User: The target is a PB1 domain-containing protein, possibly just one domain of it: MESKPGQNIKLLCSYGGKIRPRSTDGELRYVGGHTRVLTVQRSISFSELMDKLREFCGSSVILRCLLPKGDLETLISITNDEDLSNIIEEYDRASSKLEHPMKVRAVLLPPKSAKKVSSAPSLSSASSSASHSPSRSPHTSAESLP

The starting design is a 77-residue minibinder: PDALDRELERRFARFLRQLAVASPRPPMSRYRQYAEQIAARLGISPREARRRLRRIARRLMPRFPELRPFLERIAAQ

Folding the sequences together gives this model.
Amino acid sequence: MESKPGQNIKLLCSYGGKIRPRSTDGELRYVGGHTRVLTVQRSISFSELMDKLREFCGSSVILRCLLPKGDLETLISITNDEDLSNIIEEYDRASSKLEHPMKVRAVLLPPKSAKKVSSAPSLSSASSSASHSPSRSPHTSAESLP
Amino acid sequence: PDALDRELERRFARFLRQLAVASPRPPMSRYRQYAEQIAARLGISPREARRRLRRIARRLMPRFPELRPFLERIAAQ
């Protein structure tokens, strides 16, 4: 059961793709992957949010957000409760005059250390814990990878 | 090198415009994260990026009066 509408926030999460410049004007765009909405309680802690994002994506991720009305040139890393509180407040301020609150636009990135322990033929010590997928659509998403 | 300063100033001004709309009193963590991020994107060290941004903040301060306290703290780094 969800709380009252005013107690939730929506994150528009992009993951599994790449940020690439557009060939015509150089403006950055998110290419490929998936973009999905995650709804959470406004009071969510950073730790709980990261747990939900891990379940949502099927792997650990780094959370970066765009400023309200911002672009992909500037991503704000969210790494603790203060960062999270600050970005929510900024979206609330930007949404105060809008009929519908803005969704918090997020880009979810693989962590550096765990980035490609799976299909990359690099080398190093693989994370043997499921080379590819504890995630909830691991095998199916493997087609997108190789 | 002069092209790098011009590019960094252009990007920083864009960041400040977005920041001014989003937050009247941004936390310094916004600057620290930006500096690390832009340093990586431009292939320079975070220390080098901050050194350049300190000077650029002084130059851009008249254009962003609502962010003056924020820019003063950057310039004083």
């Amino acid at each position: 059961m969800e709380s009252k509408p005013g107690q939730n926030i929506k994150l528009l999460c992009s993951y599994g793709g790449k940020i690439r410049p557009r060939s015509t004007d150089g403006e950055l765009r998110y290419v490929g992957g998936h973009t999905r909405v995650l709804t959470v309680q406004r009071s969510i802690s950073f730790s709980e949010l990261m747990d939900k994002l891990r379940e949502f994506c099927g792997s650990s991720v780094i959370l970066r957000c765009l400023l309200p009305k911002g672009d992909l040139e500037t991503l704000i890393s969210i790494t603790n409760d203060e960062d999270l509180s600050n970005i929510i407040e900024e979206y609330d301020r930007a949404s105060s005059k809008l009929e519908h609150p803005m969704k918090v636009r997020a880009v979810l990135l693989p962590p550096k250390s765990a980035k490609k322990v799976s299909s990359a033929p690099s080398l190093s010590s693989a994370s043997s814990s499921a080379s590819h997928s504890p995630s909830r659509s691991p095998h199916t998403s493997a087609e997108s990878l190789p | 090198p002069d092209a790098l300063d011009r590019e960094l100033e252009r990007r920083f001004a864009r960041f400040l415009r977005q920041l001014a709309v989003a937050s009247p009193r941004p936390p310094m963590s916004r600057y620290r994260q930006y500096a690390e991020q832009i340093a990586a994107r431009l292939g320079i060290s975070p220390r080098e990026a901050r050194r350049r941004l300190r000077r650029i903040a002084r130059r851009l301060m008249p254009r962003f009066p609502e962010l003056r306290p924020f820019l003063e703290r950057i310039a004083a780094q």

Where do they meet?

Model: The site centers on a target loop running from L67 to S77, which mixes hydrophobic side chains with acidic D71 and E73. Beside it lie a strand carrying E27 and a helix carrying E90 and R93. The binder covers this surface with its first two helices and their connecting loop. All structures and changes in binding described here are predictions, not measurements.

User: What does R14E do to the binder?

Model: R14, in helix 1, forms salt bridges with target E27 and D71. Glutamate here is expected to reduce affinity sharply. No reliable binding pose emerges, probably because the reversed charge is repelled by those acids. The starting design remains the reference, the best so far, on which each new variant builds.

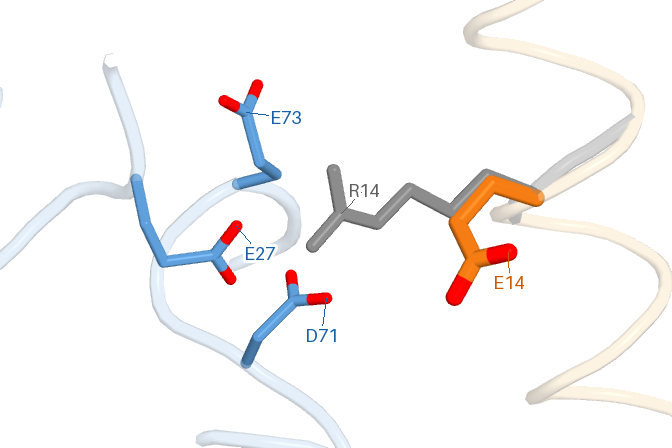
R14E overlaid on the earlier pose near target E27, D71 and E73, with the old side chain gray, the new one orange and target residues blue. Dashes in these pictures mark polar contacts in a single prediction; a bond that most other predictions lack is treated as absent in the text.

User: And R30Y with M61L?

Model: R30, in helix 2, rests against target I76 and pairs with E90, while M61, in helix 3, has no lasting target contact. The variant is expected to enhance affinity and becomes the reference. Y30 lies against target I76 and E90 and hydrogen-bonds to E90, as binder S23 now does too. L61 stays out of the interface, so tyrosine is the likelier contributor, though the pair does not separate them.

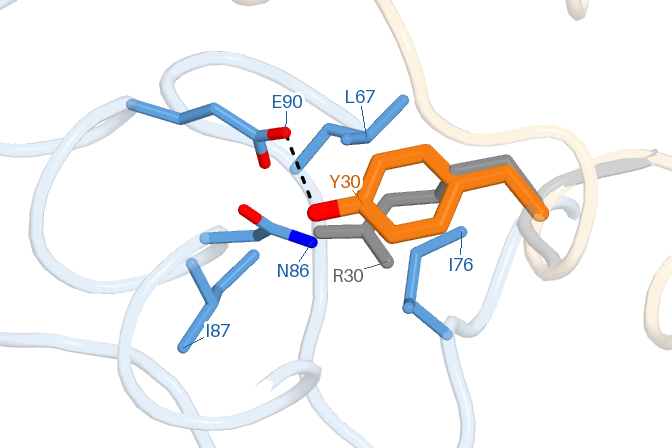
R30Y near target L67, I76 and E90, with the old binder overlaid on the new pose.

User: What about R11K and A22K?

Model: Both sit in helix 1. R11 forms a salt bridge with target E73; A22 touches target P68, and its backbone hydrogen-bonds to R93. Together the substitutions are expected to reduce affinity greatly. K11 keeps the bridge, but K22 only grazes target R93, and binder S23 loses its packing against E90. This suggests that lysine is too bulky for position 22.

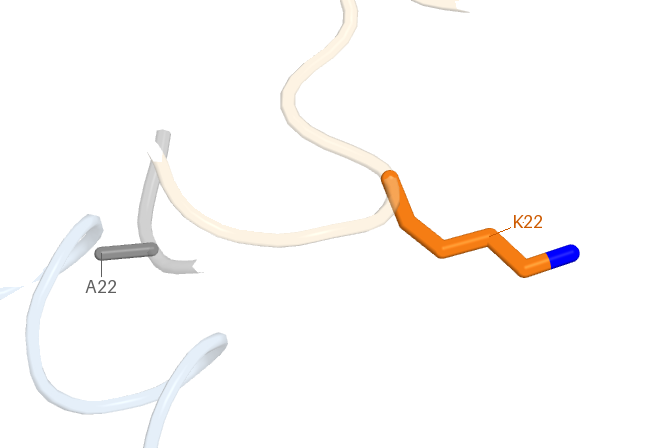
A22K, with the old binder overlaid on the new pose and no target residue close enough to draw.

User: How does Y30Q with R41E fare?

Model: Y30 engages target I76 and E90, and R41, farther along helix 2, hydrogen-bonds to the target backbone at E73. This pair is expected to reduce affinity severely, and no dependable pose is found. Losing the ring, placing an acid near target E73, or both could be responsible.

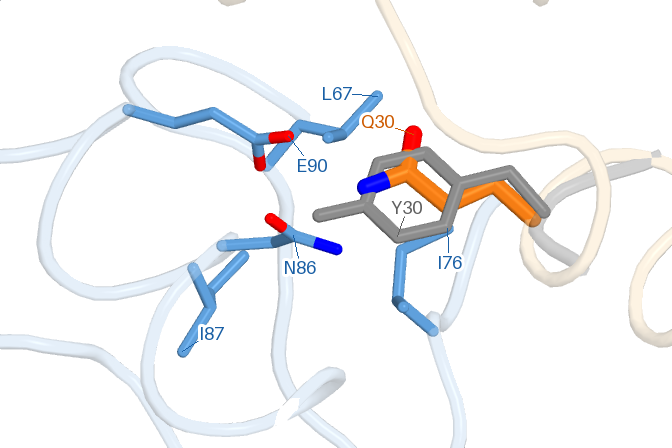
Y30Q overlaid on the earlier pose near target L67, I76 and E90.

User: And Y30I alone?

Model: A branched hydrocarbon replaces the tyrosine that meets target I76 and E90. It is expected to reduce affinity greatly. The binder cannot be placed with confidence, suggesting that hydrophobicity is insufficient without tyrosine's reach, flat ring or hydroxyl.

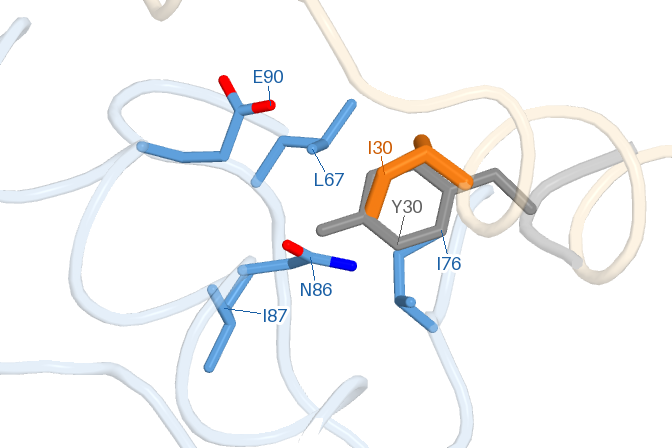
Y30I beside target L67, I76 and E90.

User: What happens with S23D and Y30F?

Model: S23, in the connecting loop, and Y30 both touch and hydrogen-bond to target E90. Replacing them is expected to reduce affinity. F30 nestles among target L67, I76, N86, I87 and E90, and D23 forms a salt bridge with target R93, while neighboring binder contacts rearrange, including the loss of A22's backbone bond. The missing hydrogen bonds to E90 may outweigh the gains, but neither substitution is isolated.

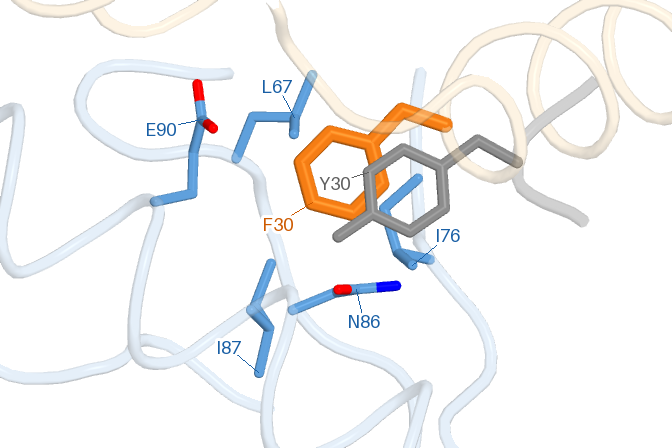
Y30F among target L67, I76, N86, I87 and E90.

User: What about L19D?

Model: L19, in helix 1, leans on target L67. Aspartate is expected to reduce affinity drastically. No convincing pose remains, plausibly because burying a charge against leucine is costly.

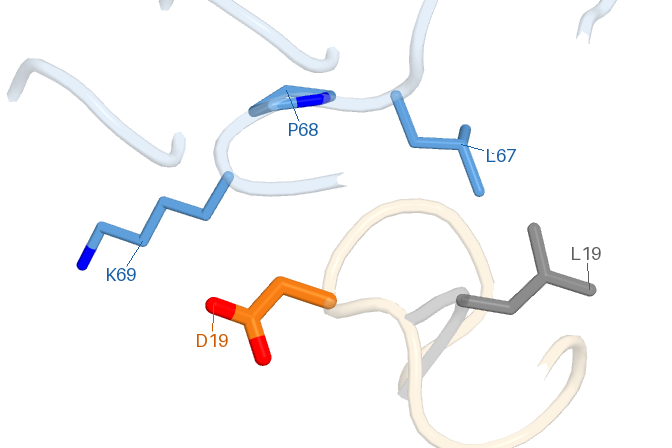
L19D overlaid on the earlier pose near target L67, P68 and K69.

User: And R17G?

Model: R17 lies in helix 1 without persistently touching the target. The substitution is expected to enhance affinity, so it joins R30Y and M61L in the reference. G17 makes no lasting contact either, leaving the gain unexplained by the interface.

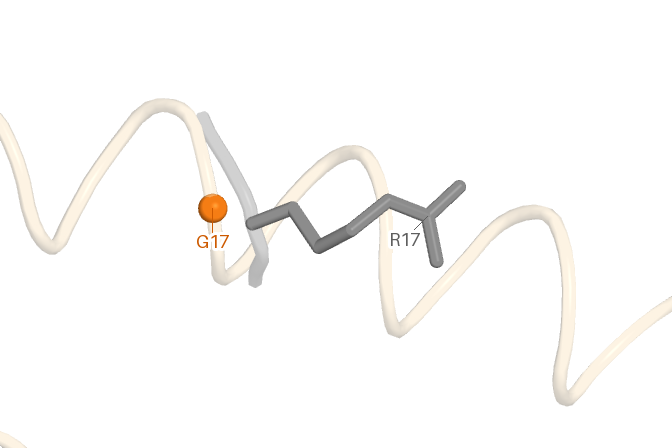
R17G, with no target residue close enough to draw.

User: What does R41M do?

Model: In this reference, R41 rests against target E73. Methionine is expected to reduce affinity. It preserves that contact, so the loss may reflect removing a positive charge near an acidic surface.

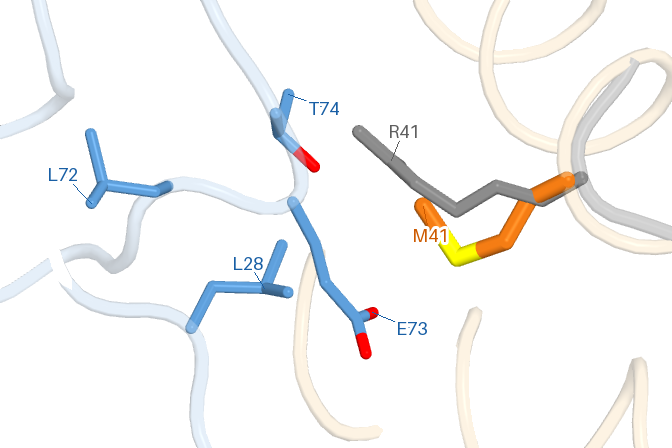
R41M near target L28, L72, E73 and T74.

User: How about R14H?

Model: This replaces the arginine paired with target E27 and D71, and is expected to reduce affinity. H14 hydrogen-bonds to target D71 and touches E73, but the salt bridges vanish. Binder Q18 gains hydrogen bonds, apparently too little compensation for a shorter, mostly neutral side chain at 14.

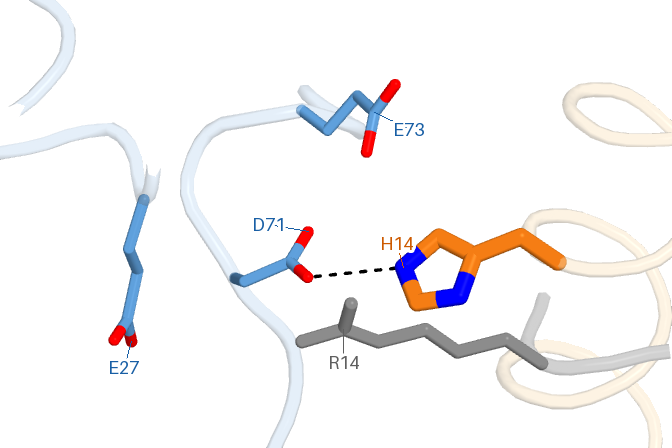
R14H beside target E27, D71 and E73.

User: And P27T with Y30L?

Model: Binder loop residue P27 just brushes target N86, while Y30 contacts target L67, I76 and E90. The variant is expected to reduce affinity substantially. T27 makes only glancing contacts, and L30 retains just the packing against E90. Binder A22 and S23 also lose contacts with the target helix, although R10 and R14 gain salt bridges to target E73. Tyrosine's removal is a plausible cause, given Y30I, but losing proline may contribute.

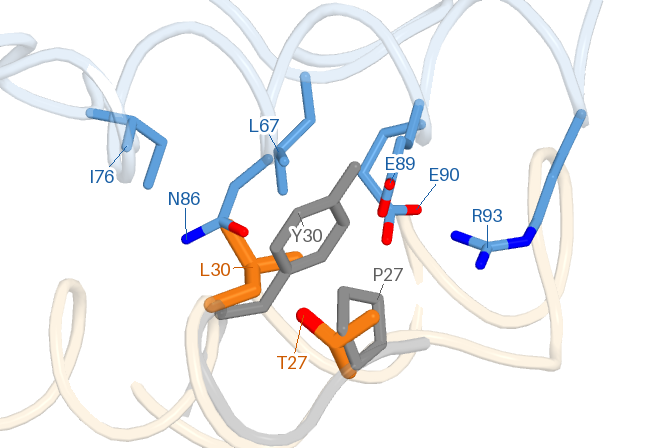
Y30L and P27T near target L67, I76, N86, E90 and R93, with the old binder overlaid on the new pose.

User: What about Y30W?

Model: A larger ring replaces the tyrosine that spans target L67 and I76 and hydrogen-bonds to E90. It is expected to reduce affinity. W30 keeps the packing and also reaches target N86 and I87, but lacks the hydrogen bond, and binder S23 stops packing against E90. As with phenylalanine, broader contact seems unable to replace the hydroxyl.

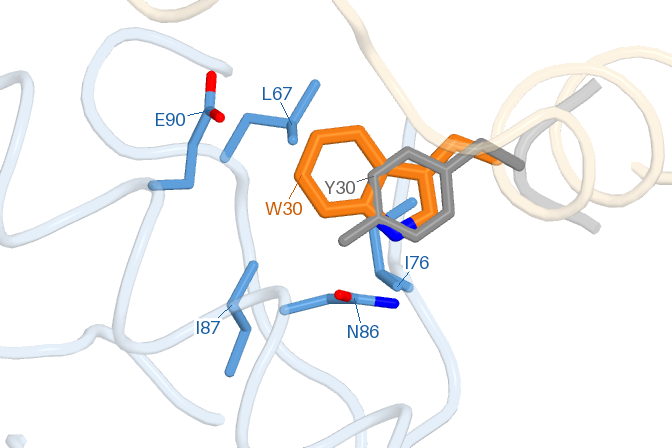
Y30W among target L67, I76, N86, I87 and E90.

User: How do Q18N and Q37Y fare?

Model: Q18, in helix 1, touches target G70 and hydrogen-bonds to D71; Q37, in helix 2, bonds to the target backbone at L75. Changing both is expected to reduce affinity sharply. N18 bonds instead to target T74, and Y37 to target E73. Glutamine's length may suit the original partners, though either substitution could dominate the loss.

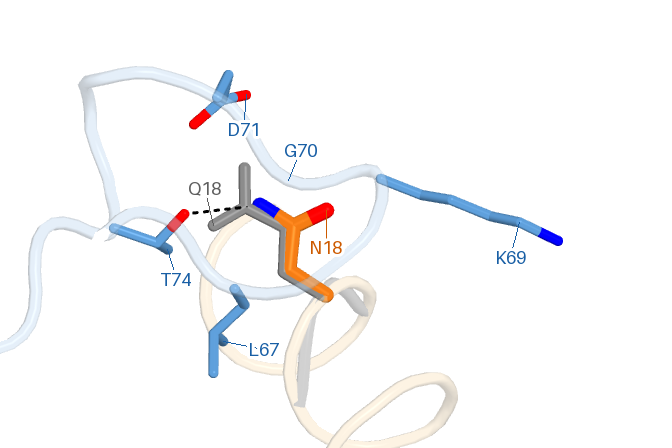
Q18N near target G70, D71 and T74, with the old binder overlaid on the new pose.

User: And P24G?

Model: P24, in the connecting loop, sits against target R93. Glycine there is expected to reduce affinity. It scarcely reaches R93, and binder F15 loses contact with target L67. Proline probably supplies both packing surface and loop rigidity.

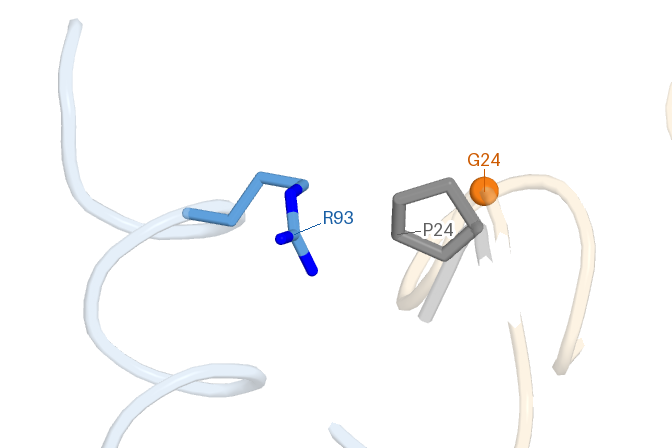
P24G beside target R93.

User: What does F15N do?

Model: F15, in helix 1, covers target L67 and T74. Asparagine is expected to reduce affinity greatly. The complex has no trustworthy pose, likely because a small polar amide cannot replace the ring's hydrophobic surface.

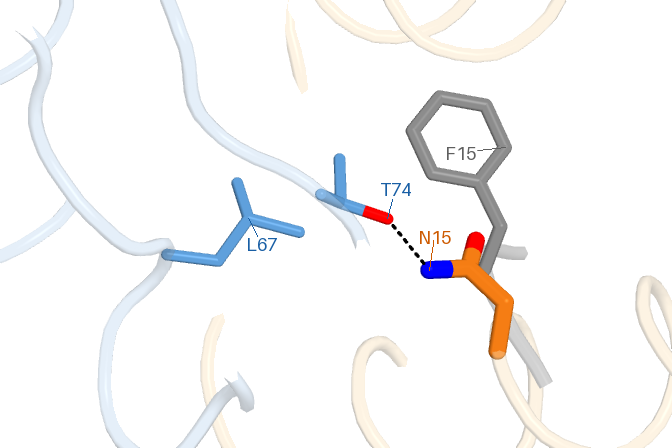
F15N beside target L67 and T74.

User: And A35V?

Model: A35, in helix 2, has no sustained target contact. Valine is expected to enhance affinity and is carried into the reference. It also stays off the target, so direct contacts do not explain the gain.

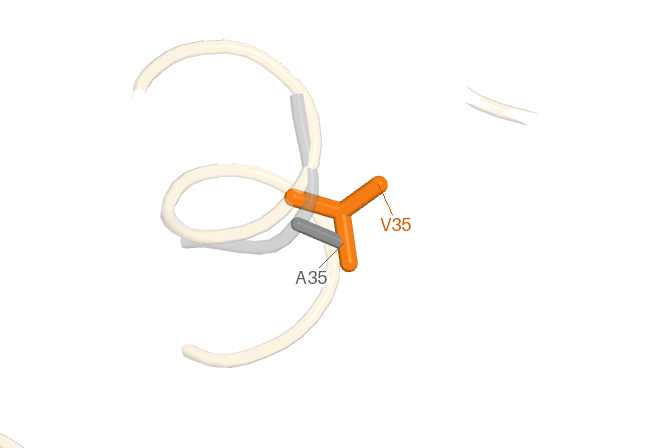
A35V, with no target residue close enough to draw.

User: Which design comes out best?

Model: The one carrying R17G, R30Y, A35V and M61L, which together are expected to enhance affinity greatly over the start. Its interface is confidently predicted, and its sequence is: PDALDRELERRFARFLGQLAVASPRPPMSYYRQYVEQIAARLGISPREARRRLRRIARRLLPRFPELRPFLERIAAQ

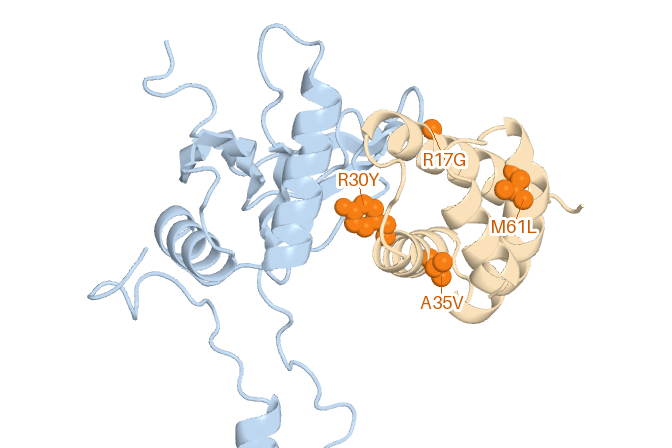
The final complex, with the target pale blue, the binder pale orange and side chains that differ from the start as orange spheres.

User: What does this target want from a binder?

Model: The predictions favor hydrophobic F15 and L19 against target L67, and tyrosine at binder position 30, combining packing on target L67 and I76 with a hydrogen bond to E90. Around this center, they favor arginine at 14, facing target E27 and D71, arginine at 41, and proline at 24 against target R93. Paired substitutions suggest, less firmly, keeping A22 and S23 small and retaining Q18 and Q37 for hydrogen bonds to the target loop. Positions outside the interface, such as 17 and 35, can also help.

The predictions disfavor acids facing the target's acidic patch, polar replacements at 15 or 19, glycine at 24, and side chains at 30 that give up tyrosine's ring or hydroxyl.